# Mutating a Minibinder Against an Actinomycete Uridine Kinase

The target is a uridine kinase from Actinomycetes, and the binder is a 72-residue minibinder.

Target sequence: MGGNGFSVGRDAEIAAARVMVVHTLAEWIVARCREWVVRVAVDGPDAAGKTTLADELAERIGGRGRPVIRAGVDAFHRPRAERRRRGELSPHGYFLDAFDYGALRRLLLDPLGPGGDRWYRTAAFDLRAESAVDTPADLAPADAVLLVDGVFLLRRELREHWDVSIFFGISPGESLRRALLRDVDLFGSPAAVRERYEARYLPAQEMYRRNAAPHERAHFLLDNTDPANPRILRSPA

Starting binder sequence: MHALTPSERELIDELWQVLIRHGMDDEADRDEWDRIVEEGDRSTDPGNFEDALRRIWRIARRFWRRLRAAEQ

Computed backbone of the complex, before any changes:
């Protein structure tokens, strides 16, 4: 007995609807100026599906002949001592301390932006190894597209760096429900997942909403609460 | 430019591949799909892509309904 896949007809409908959304987003991005790198943020709450969308976009955009640079905010974490300085469950710690936004700007966004030299790095820290990453810089083609997925990408420190931004507008309840399906093994139990989301991740997202209004600022507001009916609720005129 | 662009053609082809992957094998539907694409390539109407898309979506919806009925 399949969960959400009770029907081959419904699965076909979901697949077609997803193709439409990915096509719409990719077409807009590919149509952007080719004289400099286009920098794209894929932003949204934890468990929203950001990484999957960014990977699908990367494949589609690459198939259109624009080189793609793929990165994620997770590769720019601060060391454990810094990111946990306010406690293990602190929403302020997550929003303020988890990521090294200076490194993200210096190593990736500024080089690929106006006046940049296009020598970029996509990582500064390996979260699993808990260690700095010091790989050589690469030179971006002038017509490349940078796709970065992560939380908090439209914060004040970053929001002027993006040429295109996509924000997942899913509810806190839906974020938690998806986490309970995804993260039990990571945190050890459904109760542990709930505790972490309710104490840290969801309040941090509320802080983010109040401070940066990403749902109002993003060029594309995307609702994928129902996978059979993913919707672009707002797009650029 | 009102004819289907290469990007629009790719989308339409990809949607067909979704149907194929889910068991589309109806020759009449394939012929109708091909006619829609051919007409789209020749059209000068401003709403050409939107019209082609609506027409192929009708084929897709018929197919999804057939799949659901067969599962009953």
């Amino acid at each position: 007995m399949g969960g959400n896949g009770f029907s081959v007809g419904r699965d076909a409908e979901i697949a077609a609807a997803r193709v439409m959304v990915v096509h719409t987003l990719a077409e807009w991005i590919v149509a952007r100026c080719r004289e400099w790198v286009v920098r794209v943020a894929v932003d949204g709450p934890d468990a929203a599906g950001k990484t999957t969308l960014a990977d699908e976009l990367a494949e589609r955009i690459g198939g259109r002949g624009r080189p793609v640079i793929r990165a994620g905010v997770d590769a720019f974490h601060r060391p454990r001592a810094e990111r946990r300085r306010r406690g293990e469950l602190s929403p302020h710690g997550y929003f303020l301390d988890a990521f090294d936004y200076g490194a993200l700007r210096r190593l990736l966004l500024d080089p690929l932006g106006p006046g940049g030299d296009r020598w970029y790095r996509t990582a500064a820290f390996d979260l699993r190894a808990e260690s700095a990453v010091d790989t050589p810089a690469d030179l971006a083609p002038a017509d490349a597209v940078l796709l970065v997925d992560g939380v908090f990408l439209l914060r004040r420190e970053l929001r002027e760096h993006w040429d295109v931004s996509i924000f997942f507008g899913i509810s806190p309840g839906e974020s938690l429900r998806r986490a309970l399906l995804r993260d039990v093994d990571l945190f050890g139990s459904p109760a542990a997942v709930r505790e972490r989301y309710e104490a840290r991740y969801l309040p941090a997202q509320e802080m983010y909403r109040r401070n940066a209004a990403p749902h109002e600022r993003a060029h594309f507001l995307l609702d994928n609460t129902d996978p059979a009916n993913p919707r672009i609720l707002r797009s650029p005129a | 430019m009102h004819a289907l662009t290469p990007s629009e053609r790719e989308l339409i082809d990809e949607l067909w591949q979704v149907l194929i992957r889910h068991g589309m094998d109806d020759e009449a539907d394939r012929d109708e799909w091909d006619r829609i694409v051919e007409e789209g390539d020749r059209s000068t109407d401003p709403g050409n892509f939107e019209d082609a898309l609506r027409r192929i979506w009708r084929i897709a919806r018929r197919f999804w309904r057939r799949l659901r009925a067969a599962e009953q």

Every structure and every outcome described here was computed; none of it was measured in an assay, so whether any of these designs really binds is unknown.

1. The first mutant carried one change, valine 18 to glutamine, in the binder's first helix. It ranked far lower than the parent sequence, meaning the best design so far, which here was the starting one. Val18 had rested against Ala15 and Ala16 of the target, two small nonpolar residues. With glutamine, the model could not settle on a reliable placement, so there are no new contacts to compare. A likely reason is that a polar side chain is a poor match for a surface made of alanines. The parent sequence stayed as it was.

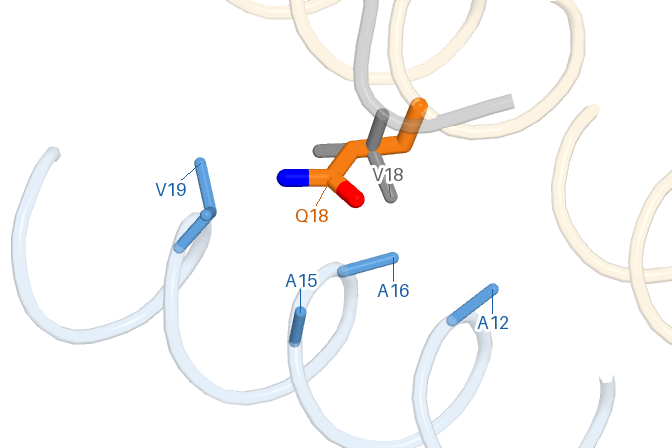
Valine 18 to glutamine, near Ala12, Ala15, Ala16 and Val19 of the target; the old side chain is gray, the new one orange and the target's residues blue. Throughout, dashed lines are the polar contacts of just the one model drawn; the description keeps to bonds found in a majority of the models.

2. The next mutant changed tryptophan 64 to phenylalanine, in the binder's third helix. Predicted binding was greatly improved, and Phe64 was carried forward into the parent sequence. The contacts do not explain the size of the gain: both side chains touched the target's Ala12, Glu13 and Ala16, and the mutant even lost a contact between the binder's His22 and the target's Val8. Perhaps the smaller aromatic ring simply fits this spot with less crowding.

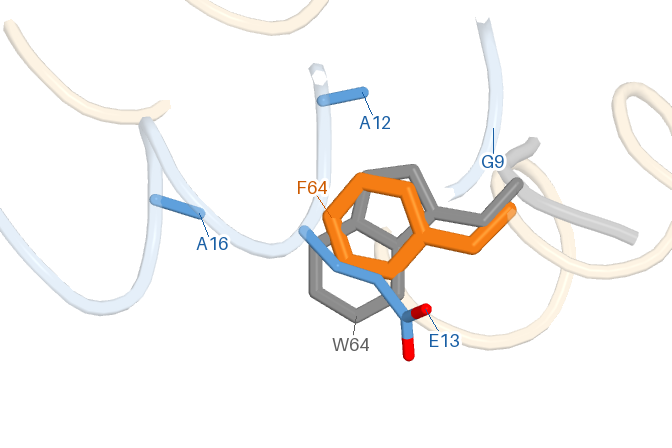
Tryptophan 64 to phenylalanine, near Gly9, Ala12, Glu13 and Ala16 of the target.

3. Three changes came together in this mutant: valine 18 to isoleucine in the first helix, and leucine 53 to valine and leucine 67 to isoleucine in the third. The calculation disfavored the set, and the parent sequence was kept. Ile18 held on to the target's Ala15 but traded Ala16 for Val19. Val53 still touched Met20, and Ile67 still touched Val8 and Gly9. Elsewhere, His22 regained Val8, while the binder's Glu10 lost its salt bridge with the target's Arg64. That lost charge pairing may have contributed, but the blame cannot be divided among the three changes.

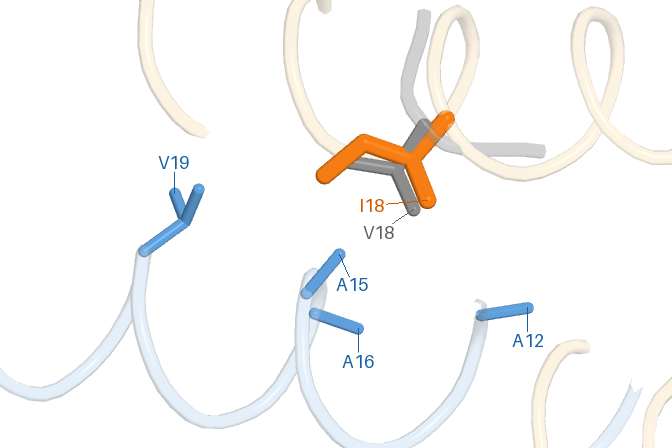
Valine 18 to isoleucine, near Ala12, Ala15, Ala16 and Val19 of the target.

4. Here arginine 68 became lysine, near the end of the binder's third helix. The mutant was predicted to strengthen binding, and Lys68 joined Phe64 in the parent sequence. Arg68 had formed a salt bridge with the target's Glu13. Lysine kept the positive charge and the salt bridge, and it also lay against Glu13 and Gly9. The added contact beside an intact charge pair is a plausible source of the gain.

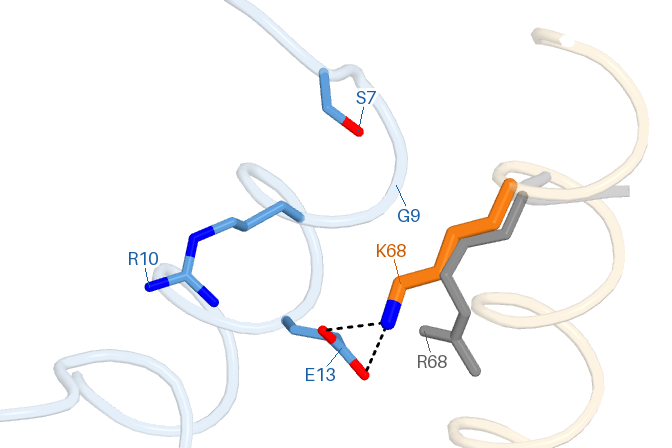
Arginine 68 to lysine, near Ser7, Gly9, Arg10 and Glu13 of the target.

5. This mutant replaced tryptophan 57 with lysine, in the third helix. Predicted binding was essentially unchanged, so the change was not carried forward. Trp57 had touched the target's Ala16 and Met20, and Lys57 kept only Met20. The long hydrocarbon part of lysine can still lie against a nonpolar residue such as methionine, which may be why giving up a large aromatic ring cost so little.

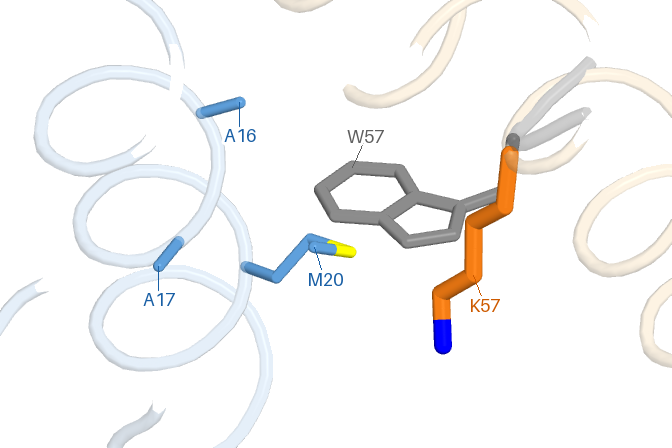
Tryptophan 57 to lysine, near Ala16, Ala17 and Met20 of the target.

6. Histidine 22, at the far end of the first helix, was changed to tryptophan. The mutant ranked lower, and the parent sequence kept its histidine. His22 had touched the target's Val8 and Ala12. Tryptophan reached more of the target, adding Asp11 and Ala15, yet two neighbors lost ground: the binder's Glu14 no longer touched Val19, and its Leu67 no longer touched Val8. The bulk of tryptophan may have gained its own contacts at the expense of those around it.

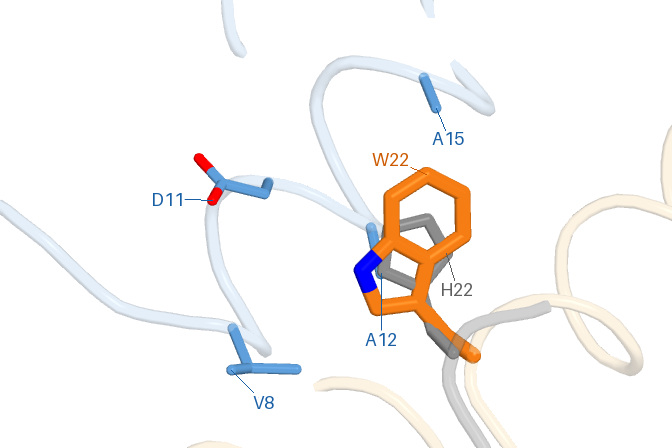
Histidine 22 to tryptophan, near Val8, Asp11, Ala12 and Ala15 of the target.

7. Another triple mutant followed, all in the first helix: glutamate 10 to lysine, leucine 15 to methionine and valine 18 to alanine. It was predicted to impair binding severely, and none of the three was kept. In the parent sequence, Glu10 made only slight contact with the target's Arg60 and Arg64, Leu15 sat against Ala16, Val19 and Met20, and Val18 touched Ala15 and Ala16. The mutant had no reliable placement, so its contacts cannot be read. Lysine 10 would put a positive charge near two arginines, a reasonable suspect, but nothing here separates it from the other two changes.

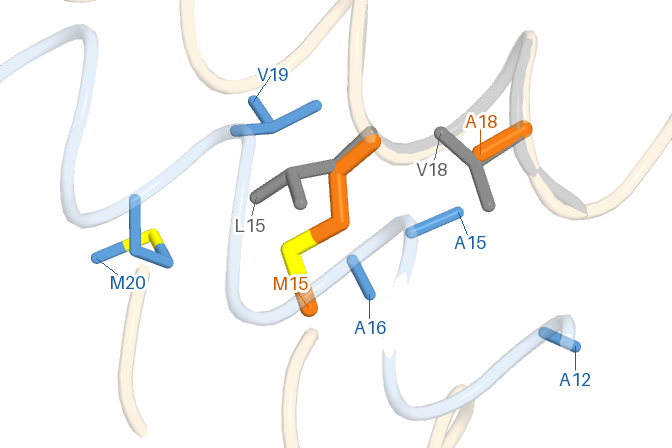
Leucine 15 to methionine and valine 18 to alanine, laid onto the earlier design's pose, near Ala12, Ala15, Ala16, Val19 and Met20 of the target.

8. Position 57 came up again, this time as tryptophan to glutamine. Predicted binding was reduced, and tryptophan stayed in the parent sequence. Where Trp57 had met the target's Ala16 and Met20, Gln57 made only faint contact with Met20. The binder's Ser7 gained a contact with the target's Arg64, which evidently did not compensate. Glutamine is polar and shorter than lysine, so it probably offers Met20 less nonpolar surface than either tryptophan or lysine.

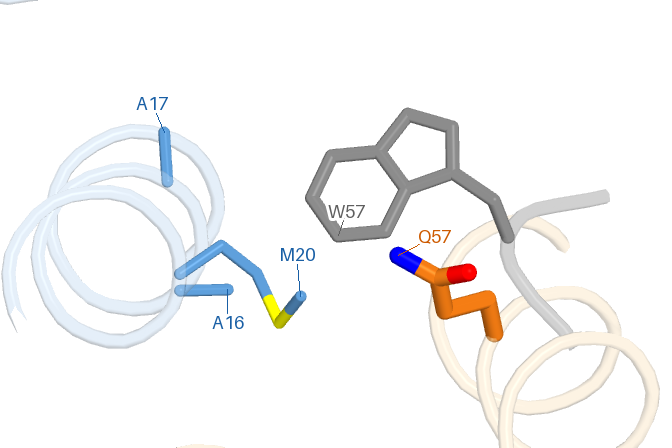
Tryptophan 57 to glutamine, near Ala16, Ala17 and Met20 of the target.

9. Three first-helix residues changed at once: leucine 11 to phenylalanine, valine 18 to isoleucine and histidine 22 to leucine. The mutant ranked far lower, and the parent sequence was untouched. Leu11 had met the target's Val19, Met20 and His23, Val18 its Ala15 and Ala16, and His22 its Val8 and Ala12. The model gave the mutant no dependable pose, so the contacts offer no explanation. All three replacements are nonpolar, so loss of greasy character is not the answer; altered size and shape may be.

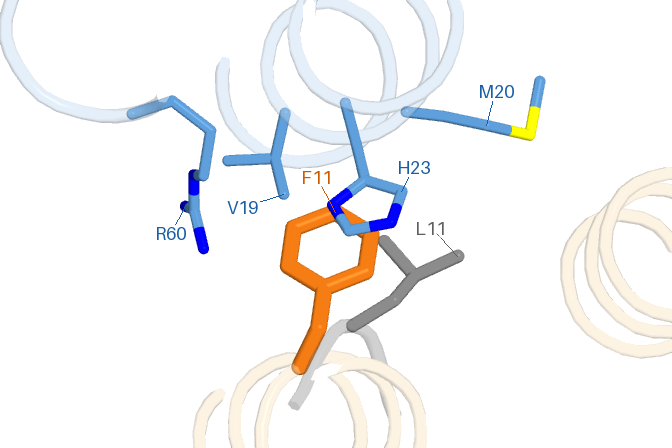
Leucine 11 to phenylalanine, near Val19, Met20, His23 and Arg60 of the target.

10. Phenylalanine 64, carried since the second mutant, was changed to histidine. The calculation strongly disfavored it, and phenylalanine remained. Phe64 had touched the target's Ala12, Glu13 and Ala16, whereas the histidine mutant could not be placed with confidence. Histidine is also an aromatic ring, but a polar one, which probably suits the two alanines poorly.

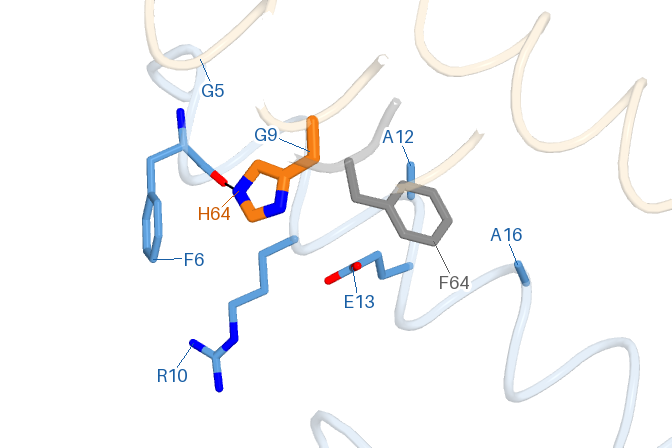
Phenylalanine 64 to histidine, near Gly5, Phe6, Gly9, Arg10, Ala12, Glu13 and Ala16 of the target.

11. Glutamate 14, in the middle of the first helix, was changed to lysine. The mutant was predicted to weaken binding, and glutamate was retained. Glu14 had formed a salt bridge with the target's Arg60 and touched Val19; Lys14 only grazed both. The binder's Glu10 picked up a salt bridge with Arg60, but the ranking still fell. The simplest reading is charge: lysine and arginine are both positive and repel each other.

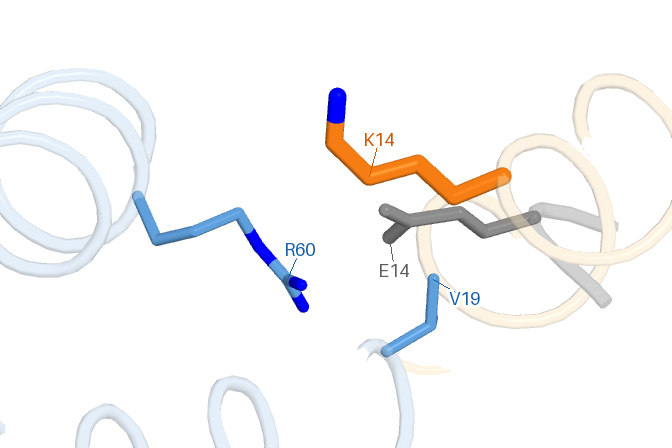
Glutamate 14 to lysine, near Val19 and Arg60 of the target.

12. This mutant combined leucine 11 to methionine in the first helix with tryptophan 57 to lysine and alanine 60 to methionine in the third. Predicted binding was improved, and all three changes entered the parent sequence. Met11 kept the target's Met20 and His23 but gave up Val19. Lys57 again kept Met20 and lost Ala16. Met60 reached Met20, where alanine had made no steady contact, while the binder's Leu53 let go of that same residue. Lysine 57 had made no difference alone, so the gain may owe more to the methionines, or to the combination. Extra nonpolar contact from Met60 is one possible reason.

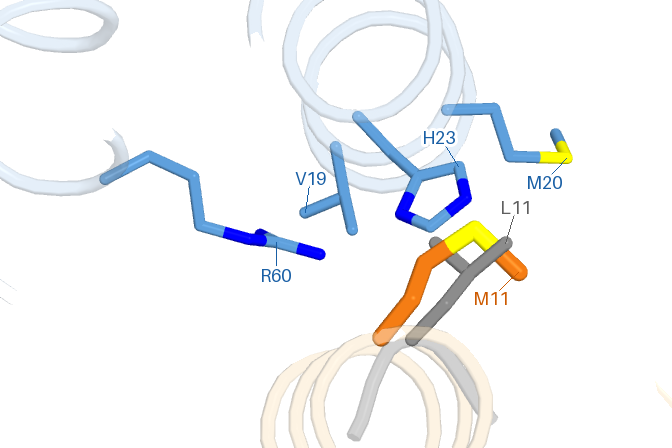
Leucine 11 to methionine, near Val19, Met20, His23 and Arg60 of the target.

13. Phenylalanine 64 was turned back to tryptophan, now alongside all the other changes carried forward. The mutant ranked lower, and phenylalanine stayed. Both side chains touched the target's Ala12, Glu13 and Ala16, so once more the contact list does not account for the difference. The result agrees with the second mutant, and tryptophan's greater bulk remains the likeliest explanation.

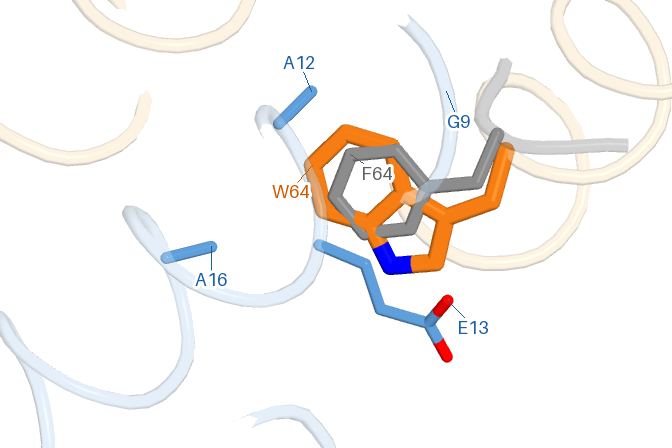
Phenylalanine 64 to tryptophan, near Gly9, Ala12, Glu13 and Ala16 of the target.

14. Histidine 22 was changed to proline. Predicted binding was reduced drastically, and histidine was kept. Pro22 had no steady contact with the target, where His22 had met Val8 and Ala12. The damage spread: the binder's Val18 and Phe64 both lost Ala16, and Leu67 lost Val8. Proline tends to disrupt helices, which could explain why residues far beyond position 22 shifted.

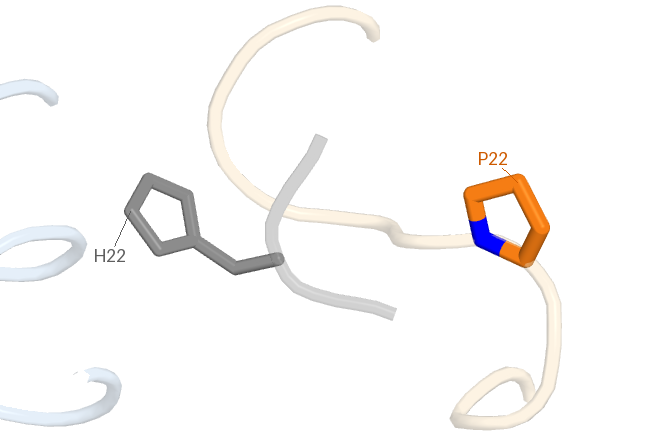
Histidine 22 to proline, with the old binder laid onto the new pose.

15. Methionine 11 became phenylalanine, while in the second helix aspartate 29 became glutamate and aspartate 31 became alanine. The mutant was predicted to impair binding, and the parent sequence was kept. Phe11 touched the target's Val19, Met20 and His23, one residue more than methionine had. Positions 29 and 31 had no steady contact with the target before or after. The contacts therefore do not explain the drop, and it cannot be pinned on any one change.

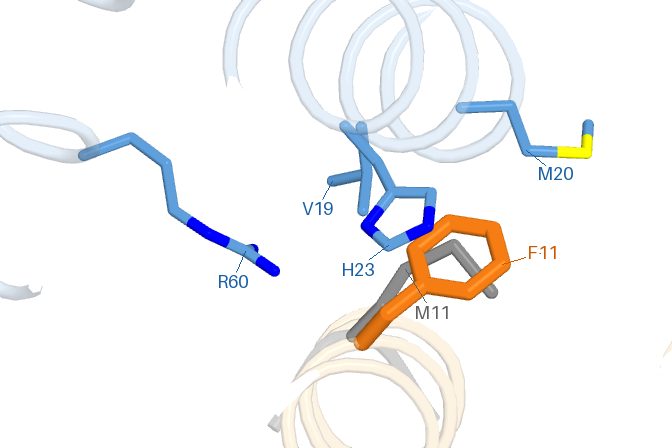
Methionine 11 to phenylalanine, near Val19, Met20, His23 and Arg60 of the target.

16. Three changes arrived together: serine 7 to glutamate in the first helix, and leucine 67 to phenylalanine and glutamate 71 to arginine in the third. The mutant ranked far lower, and none was retained. The binder's Ser7 had hydrogen-bonded to the target's Glu27 and Arg64; Glu7 merely touched Arg64. Phe67 kept Val8 and Gly9. The binder's Glu71 had hydrogen-bonded to the target's Ser7 and to the backbone of Val8 and Gly9, and Arg71 made no steady contact at all. Losing so many hydrogen bonds probably hurt, though the three changes cannot be weighed separately.

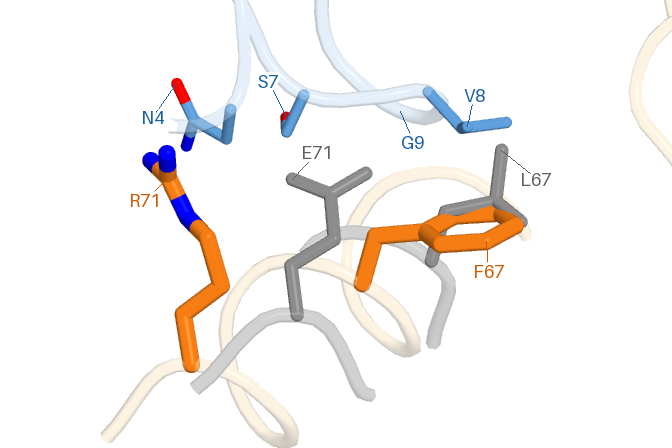
Glutamate 71 to arginine and leucine 67 to phenylalanine, with the old binder laid onto the new pose, near Asn4, Ser7, Val8 and Gly9 of the target.

17. Phenylalanine 64 was changed to leucine. The calculation disfavored this mutant, and phenylalanine held its place. Leu64 still touched the target's Ala12 and Glu13 but lost Ala16, and the binder's Met11 moved from Met20 to Val19. Leucine is nonpolar but has no flat aromatic ring, so it may cover this patch less fully.

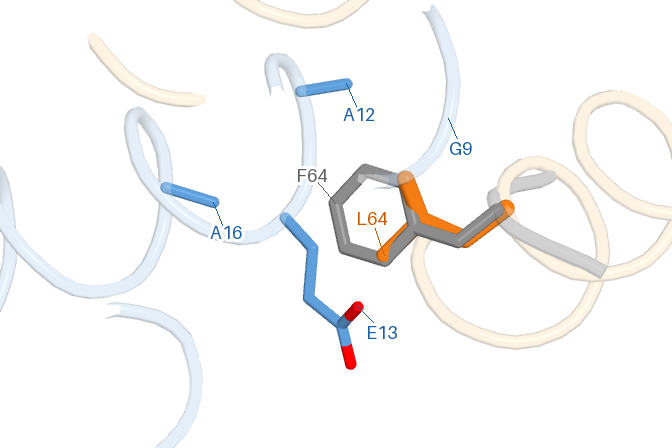
Phenylalanine 64 to leucine, near Gly9, Ala12, Glu13 and Ala16 of the target.

The best design overall was therefore the parent sequence set by the twelfth mutant. It differs from the start by methionine 11, lysine 57, methionine 60, phenylalanine 64 and lysine 68, and it ranked far higher than the starting design.

Final binder sequence: MHALTPSEREMIDELWQVLIRHGMDDEADRDEWDRIVEEGDRSTDPGNFEDALRRIKRIMRRFFRRLKAAEQ

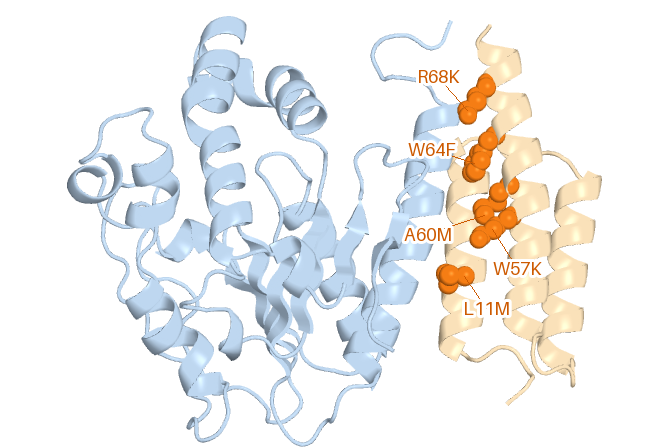
The whole final complex, with the target in pale blue, the binder in pale orange and the side chains that differ from the start as orange spheres.

What does this target want from a binder? The predictions favor two helices that set nonpolar side chains against its alanines and Met20, with charged and hydrogen-bonding residues around them.

Position 64 gave the clearest lesson. It faces the target's Ala12, Glu13 and Ala16, and phenylalanine outranked tryptophan, leucine and histidine there. The predictions favor an aromatic side chain that is nonpolar and not too large.

Position 18, against Ala15 and Ala16, favors valine. Glutamine alone was strongly disfavored; isoleucine and alanine also fell short, but only in company with other changes. Position 22 favors histidine over tryptophan and, above all, over proline; leucine was tried there only in a combination that failed.

Around Met20, position 57 needs reach more than aromaticity: lysine matched tryptophan, while glutamine fell behind. Methionines at 11 and 60 came in with a successful trio, so their separate value is unproven. Phenylalanine at 11 appeared only in combinations that ranked lower.

Charge should complement the target. Position 14 favors glutamate, facing Arg60, and position 68 favors a positive side chain, facing Glu13, with lysine ahead of arginine. Serine 7 and glutamate 71 supply hydrogen bonds that look worth keeping, although they were only ever changed together.

The things to avoid are polar side chains against the alanines, positive charge beside Arg60 and a proline in the first helix. A longer list of contacts is also no guarantee: tryptophan 22 touched more of the target than histidine did and still ranked lower.